# Fitting a nanobody to a four-helix bundle

A histidine near the start of the target's chain offers a binder a versatile partner, with a flat ring to rest against and nitrogens that can donate or accept hydrogen bonds. It belongs to a four helix bundle protein from the Parcubacteria group, and the binder facing it is a nanobody (VHH).

Target sequence: MIKDVTDLHVYQRSMALILPMKRLVSLLPKNEYTMRDQCTKTMYRIPATIAEGWGKKHSEKEFKRFLEMALGSSDEIITHVRMVNICKFSRVKPETCDALIREYKIVSKELTNLIKKWKNFQ

Starting nanobody: QLQLVESGGGLVQAGGSLRLSCTASGSIYYMGWFRQGPGKEREFVAVILLSLDSTYYVDSVKGRFTISRDNAKNTLYLQMNSLKSEDTAVYYCAAPTPGDGLPSYWGKGTRVTVSS

Modelled complex:
Amino acid sequence: MIKDVTDLHVYQRSMALILPMKRLVSLLPKNEYTMRDQCTKTMYRIPATIAEGWGKKHSEKEFKRFLEMALGSSDEIITHVRMVNICKFSRVKPETCDALIREYKIVSKELTNLIKKWKNFQ
Amino acid sequence: QLQLVESGGGLVQAGGSLRLSCTASGSIYYMGWFRQGPGKEREFVAVILLSLDSTYYVDSVKGRFTISRDNAKNTLYLQMNSLKSEDTAVYYCAAPTPGDGLPSYWGKGTRVTVSS
Repeated sequence: MIKDVTDLHVYQRSMALILPMKRLVSLLPKNEYTMRDQCTKTMYRIPATIAEGWGKKHSEKEFKRFLEMALGSSDEIITHVRMVNICKFSRVKPETCDALIREYKIVSKELTNLIKKWKNFQ
Repeated sequence: QLQLVESGGGLVQAGGSLRLSCTASGSIYYMGWFRQGPGKEREFVAVILLSLDSTYYVDSVKGRFTISRDNAKNTLYLQMNSLKSEDTAVYYCAAPTPGDGLPSYWGKGTRVTVSS
């Protein structure tokens, strides 16, 4: 029984990714203003958008619309982490980028499946 | 078919500590702890992403509960300190099917009772 947004695995995963992403951002050069800002905004937007959609879940259409927006943000942050990895910043390990990309690919897949499978109970 | 088995529950006085275990029959990358108190609905407690060793805890347990692991035994632990009567519940571990946004594999639960 799903009674709260915290019961969604995709929400739990996206929340658990906040600290690893913040740590990655902290390792970027301070003058990488755009990359730091985009990573930060996008990582917060994913769980926030899921939670906003949950608040509208009485409308199946509205919930799915917000999940699709969260999916877009999840696909976006995958590209942001790829760009970080391409830049070869001395403090950033490729393994960290690979792990984050893998986890956000799972977020994207979980959102895709939730969008396909979600049915209102009432 | 992934199987999850919780153990380590019992009776403990308020302020005490208890360590729960969750043993998996196969590889896991994600483990969540949930609990269901008497007459209450199940609630999320904590999760670990094993690939990043990253955790997220609900506010009511943050600072008191800690997830740890023993990869050799394919076992995750929930260390519960400073226990309160409100922590009385059946505790479950759960893991999702990869790529599924909903809970998939659950243990049978282990009972924790915190007496005043």

Every complex here is a computed model, so structures and outcomes alike are predictions rather than measurements. Numbering runs sequentially along each chain and follows no antibody scheme.

The histidine is target H9, and the site extends along its helix to P20 and across to a second helical stretch, from A99 to K117. Each mutant is compared with the baseline, meaning the best design so far.

## 1. L49→V

Binder L49, just ahead of the second binding loop, lies against target R13, A16 and L17. Shortening it to valine leaves predicted affinity about the same, and the baseline stands. V49 touches target E103 instead, which suggests some latitude in how this space is filled.

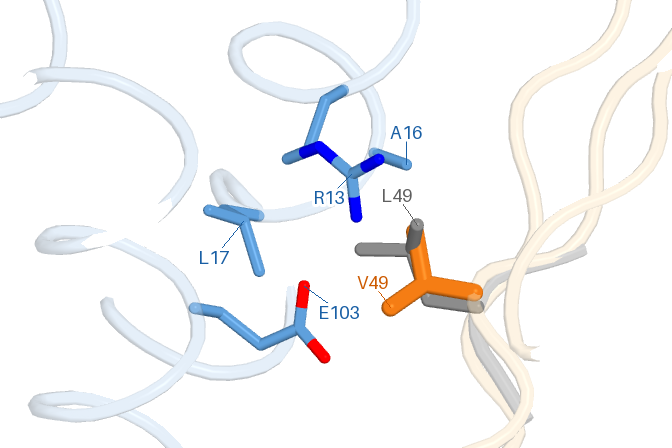
L49→V beside target R13, A16, L17 and E103, with the old side chain gray, the new one orange and target residues blue. Throughout, dashed lines are the polar contacts of just the one model drawn; only those that persist from model to model count as bonds in the text.

## 2. S51→R

Binder S51, in the second loop, hydrogen-bonds to target E103. With arginine here, the nanobody is far more likely to bind, by the model, and this mutant becomes the baseline. R51 forms a salt bridge with E103 and rests against both it and target R102. Pairing opposite charges probably outweighs any repulsion from the positive R102.

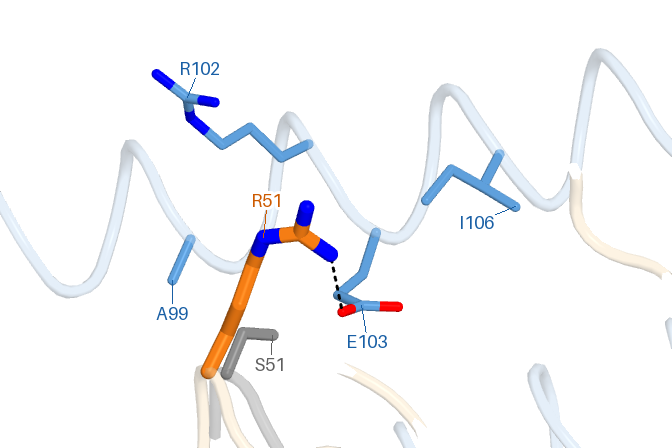
S51→R with target A99, R102, E103 and I106.

## 3. L52→Y

Next door, binder L52 sits among target P20, A99, L100 and E103, a mostly nonpolar patch. Tyrosine is strongly disfavored by the calculation, so leucine stays. The mutant cannot be placed reliably on the target, leaving no new contacts to read. One possibility is that the long, rigid ring overfills a space suited to leucine.

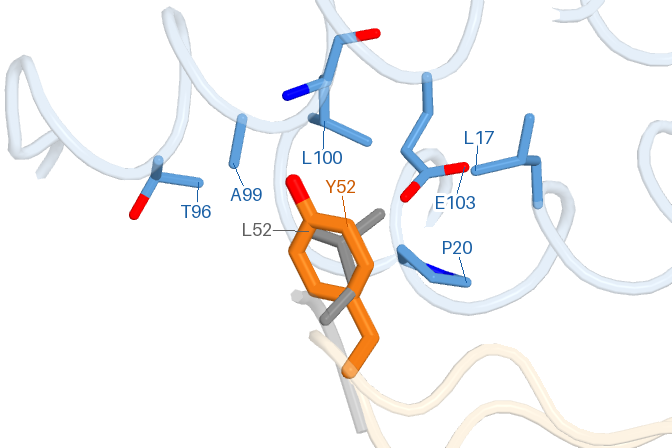
L52→Y amid target L17, P20, A99, L100 and E103.

## 4. L49→I

Isoleucine keeps the size of binder L49, which meets target R13, A16 and L17, but branches closer to the backbone. Predicted affinity decreases, and the edit is dropped.

I49 keeps those neighbors and adds target E103, while binder R51 loses its packing against that glutamate. Disturbing R51 may be the cost, since valine's similar branching is tolerated. Other contacts appear, however, including a salt bridge from binder D100 to target K117, so the explanation is uncertain.

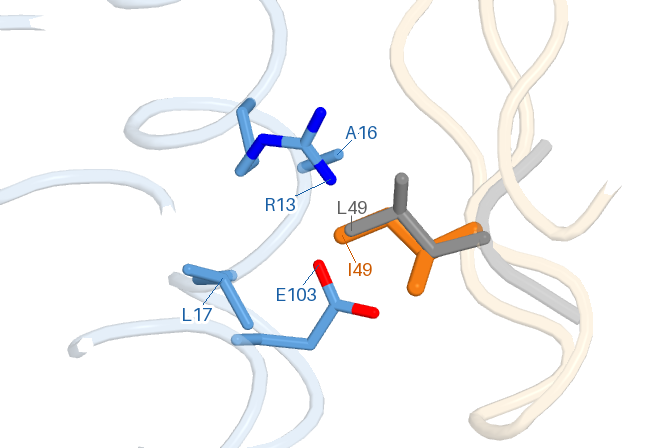
L49→I with target R13, A16, L17 and E103.

## 5. S54→T

Binder S54, in the second loop, hydrogen-bonds to the backbone of target A16 and touches P20. Threonine, which adds a methyl group, is computed to be roughly neutral, and the baseline keeps serine. T54 preserves both interactions and also leans on A16. The shared hydroxyl probably does the useful work.

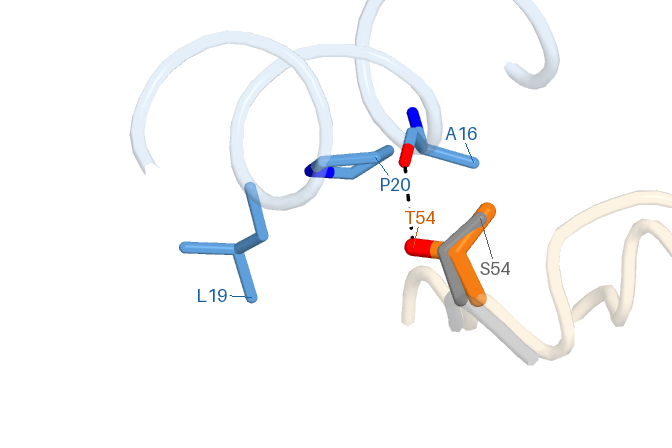
S54→T near target A16, L19 and P20.

## 6. Y30→W

In the first loop, binder Y30 hydrogen-bonds to target H9 and Q12 and lies against H9 and R13. Tryptophan makes binding far less likely, by the model, and is not kept. No dependable bound arrangement emerges. The larger ring system lacks tyrosine's hydroxyl, so crowding, lost hydrogen bonding or both could be responsible.

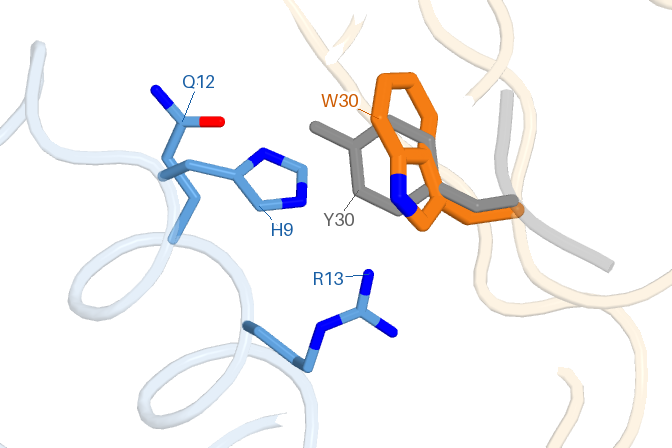
Y30→W, laid onto the earlier design's pose, with target H9, Q12 and R13.

## 7. Y56→R

Binder Y56, on the strand after the second loop, covers target Q12, M15 and A16. Predicted affinity decreases sharply with arginine, and tyrosine remains.

R56 still touches M15 but leaves A16. It also hydrogen-bonds to Q12, while binder Y30 loses its own bond to that residue. A flexible, charged chain seems a poor substitute for a ring over this largely nonpolar surface.

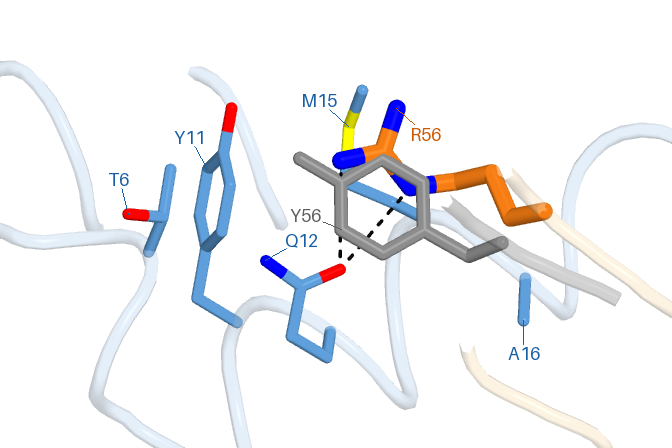
Y56→R facing target T6, Y11, Q12, M15 and A16.

## 8. G101→L

Binder G101, in the third loop, only grazes target H9, R13, I106 and E110. Leucine is neither favored nor disfavored to any clear degree, so the baseline is unchanged. L101 reaches target I106, K109 and E110. Added contact need not help, perhaps because here it places a greasy side chain partly against charged residues.

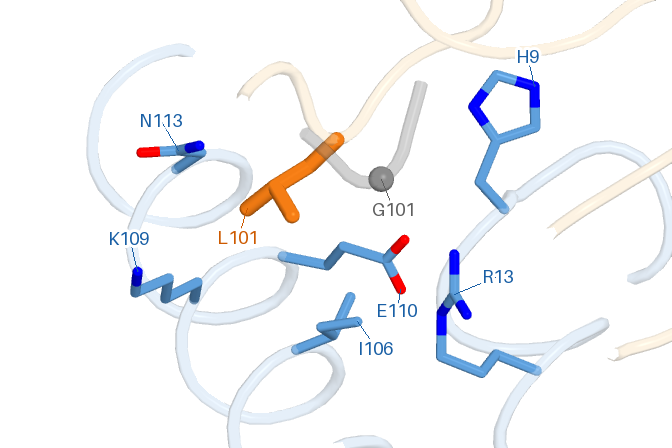
G101→L with target H9, R13, I106, K109 and E110.

## 9. R51→Y

Binder R51 lies along target R102 and E103, forming a salt bridge with the latter. Exchanging it for tyrosine is computed to be highly unfavorable, and arginine is retained.

Y51 spreads over target A99, R102, E103 and I106, and its backbone hydrogen-bonds to E103. Yet the salt bridge is gone, and binder L52 loses touch with target L100. Taken with serine, this suggests that charge pairing matters more here than broad contact.

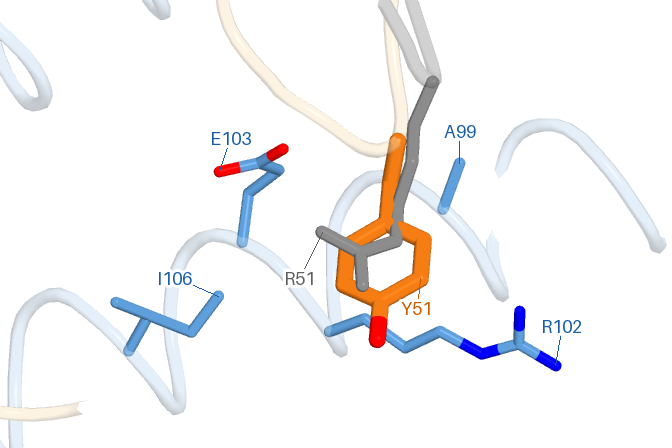
R51→Y beside target A99, R102, E103 and I106.

## 10. G101→P

Proline now replaces binder G101, with its glancing approach to target H9, R13, I106 and E110. Predicted affinity increases, and the edit joins R51 in the baseline.

P101 settles against target N113 and L114 and makes a backbone-to-backbone hydrogen bond with H9. The backbone of binder L102 bonds to H9 too. Proline restricts the main chain much more than glycine or leucine does, and may hold the loop in a suitable shape.

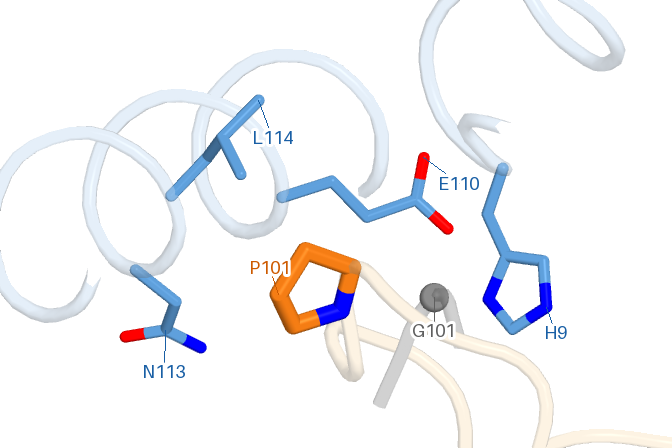
G101→P, with the old binder laid onto the new pose, near target H9, E110, N113 and L114.

## 11. Y56→M

In this baseline, binder Y56 contacts target Y11, M15 and A16. Methionine, nonpolar but flexible, is heavily disfavored by the calculation and is set aside. M56 keeps M15 and A16 but misses Y11, and binder V47 parts from target Q12. Considering arginine as well, the position appears to need tyrosine's broad ring more than greasiness alone.

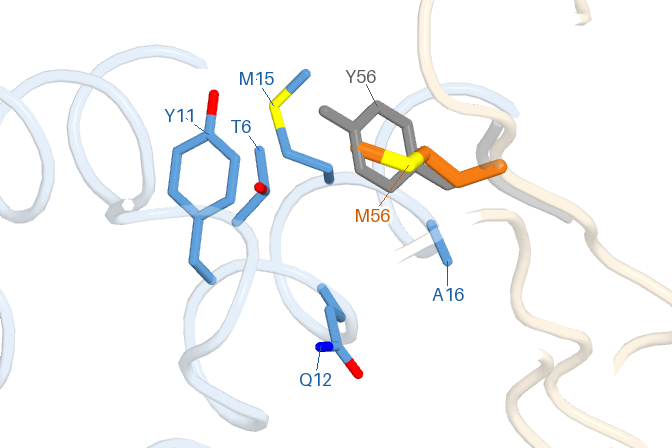
Y56→M with target T6, Y11, Q12, M15 and A16.

## 12. P96→L

Binder P96, early in the third loop, rests on target H9. The leucine mutant is much less likely to bind, by the model, so proline stays.

L96 still touches H9, but the backbone of binder D100 loses its hydrogen bond to that histidine, and contacts shift as far away as binder L52. Proline may be setting the loop's shape, and through it the way the nanobody sits.

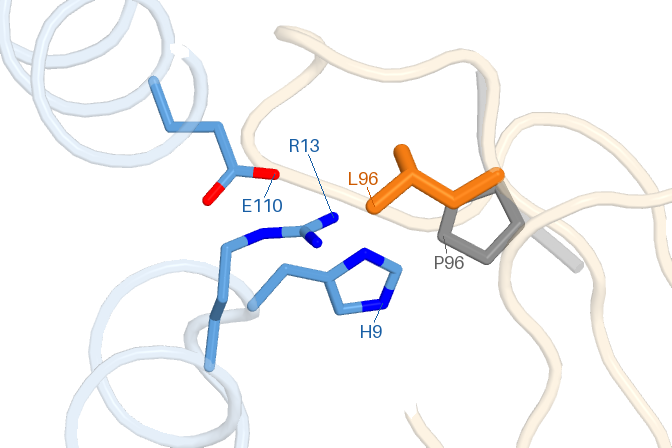
P96→L near target H9, R13 and E110.

## 13. S54→F

Phenylalanine puts a large ring in place of binder S54, which touches target P20 and bonds to the backbone of A16. Predicted affinity falls steeply, and the edit is discarded. The model finds no trustworthy placement for this mutant. Since threonine is tolerated, the likely trouble is excess bulk, the missing hydroxyl or both.

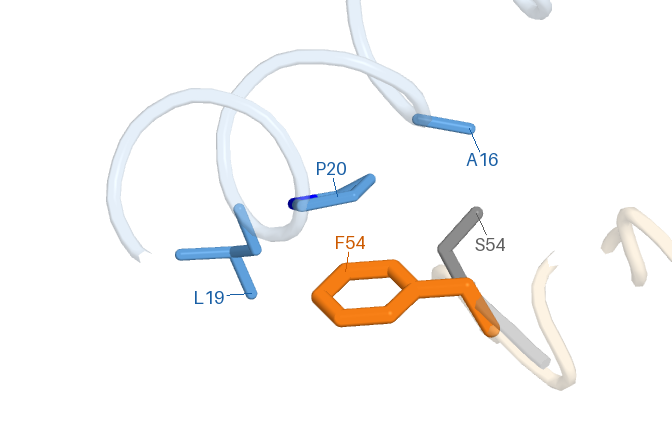
S54→F beside target A16, L19 and P20.

## 14. Y30→L

Binder Y30 currently hydrogen-bonds to target Q12 and leans on R13. Leucine is computed to be unfavorable, and the baseline holds. L30 keeps the R13 contact but cannot make the Q12 bond, and a backbone hydrogen bond from binder F44 to target D7 also disappears. Both leucine and tryptophan lack a hydroxyl, which points to a role for tyrosine's polar tip.

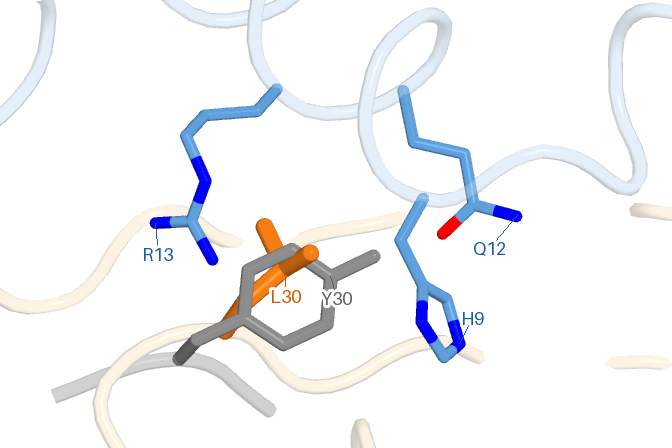
Y30→L with target H9, Q12 and R13.

## 15. P96→T

Threonine offers a compact, polar alternative to binder P96 against target H9. It is disfavored by the calculation and is not carried forward. T96 still meets H9, while binder V47 loses target Q12 and other contacts form elsewhere. These shifts do not clearly explain the result, though losing proline's backbone constraint would fit both this mutant and the leucine one.

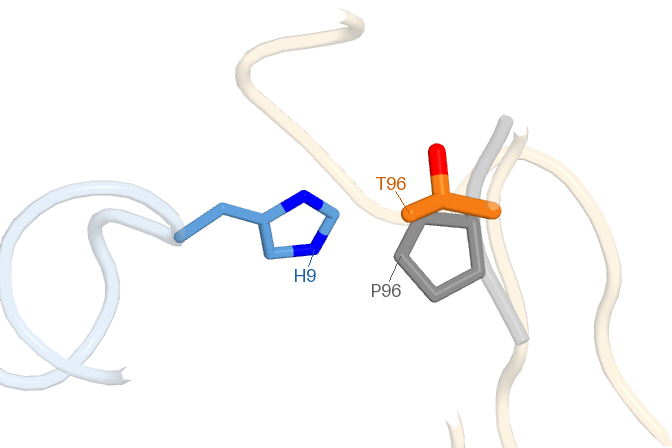
P96→T next to target H9.

## 16. P103→T

Binder P103, late in the third loop, makes only faint contact with target D7 and H9. With threonine, the nanobody is more likely to bind, by the model, and this mutant becomes the baseline.

T103 itself hardly reaches H9. Around it, binder S104 and the P101 backbone gain hydrogen bonds to H9, and P101 meets target K117, while backbone bonds from binder F44, G99 and D100 are lost. The benefit is probably indirect, with the loop resettling once this proline is removed.

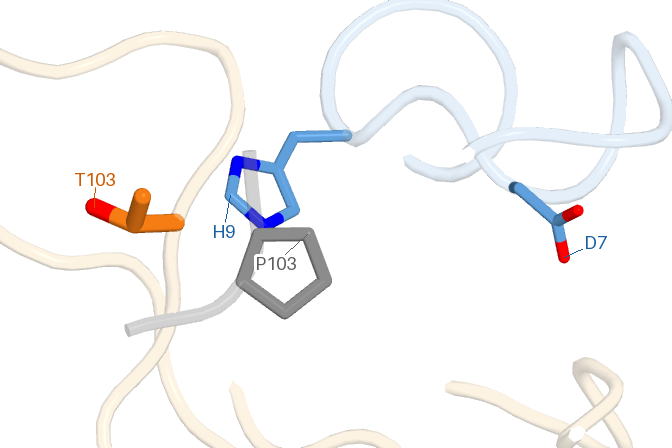
P103→T near target D7 and H9.

## What this target wants from a binder

The best design overall carries S51→R, G101→P and P103→T. Its predicted affinity is far higher than that of the starting nanobody, and its interface is modelled with confidence.

Final nanobody: QLQLVESGGGLVQAGGSLRLSCTASGSIYYMGWFRQGPGKEREFVAVILLRLDSTYYVDSVKGRFTISRDNAKNTLYLQMNSLKSEDTAVYYCAAPTPGDPLTSYWGKGTRVTVSS

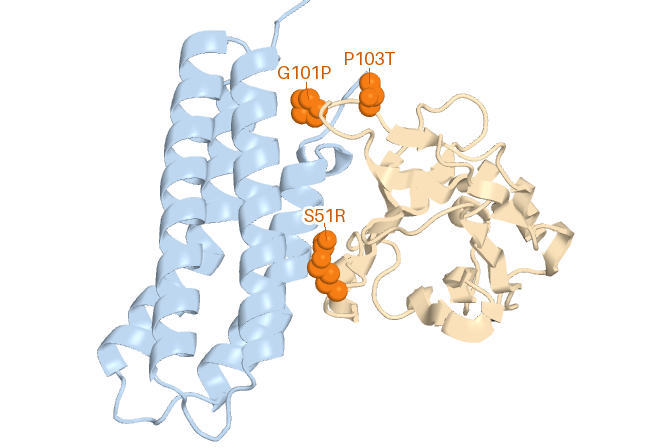
The whole final complex, with the target pale blue, the binder pale orange and side chains that differ from the start as orange spheres.

The predictions favor a positive side chain at binder position 51, where arginine pairs with target E103, and leucine at 52 against target P20, A99 and L100. They favor tyrosine at binder 30, bonding to target Q12, and at binder 56, covering target Y11, Q12, M15 and A16. Binder 54 suits a small hydroxyl-bearing residue that can reach the target's A16 backbone, while binder 49 accepts leucine or valine more readily than isoleucine.

Around target H9, the shape of the binder's third loop appears to matter most. The calculation prefers proline at binder 96 and 101 but threonine at 103, a combination that engages the histidine and lays P101 against target N113, L114 and K117.

The predictions argue against large rings at binder 52 and 54, against replacing Y30, Y56 or P96, and against trading the R51 salt bridge for a wider patch of contact.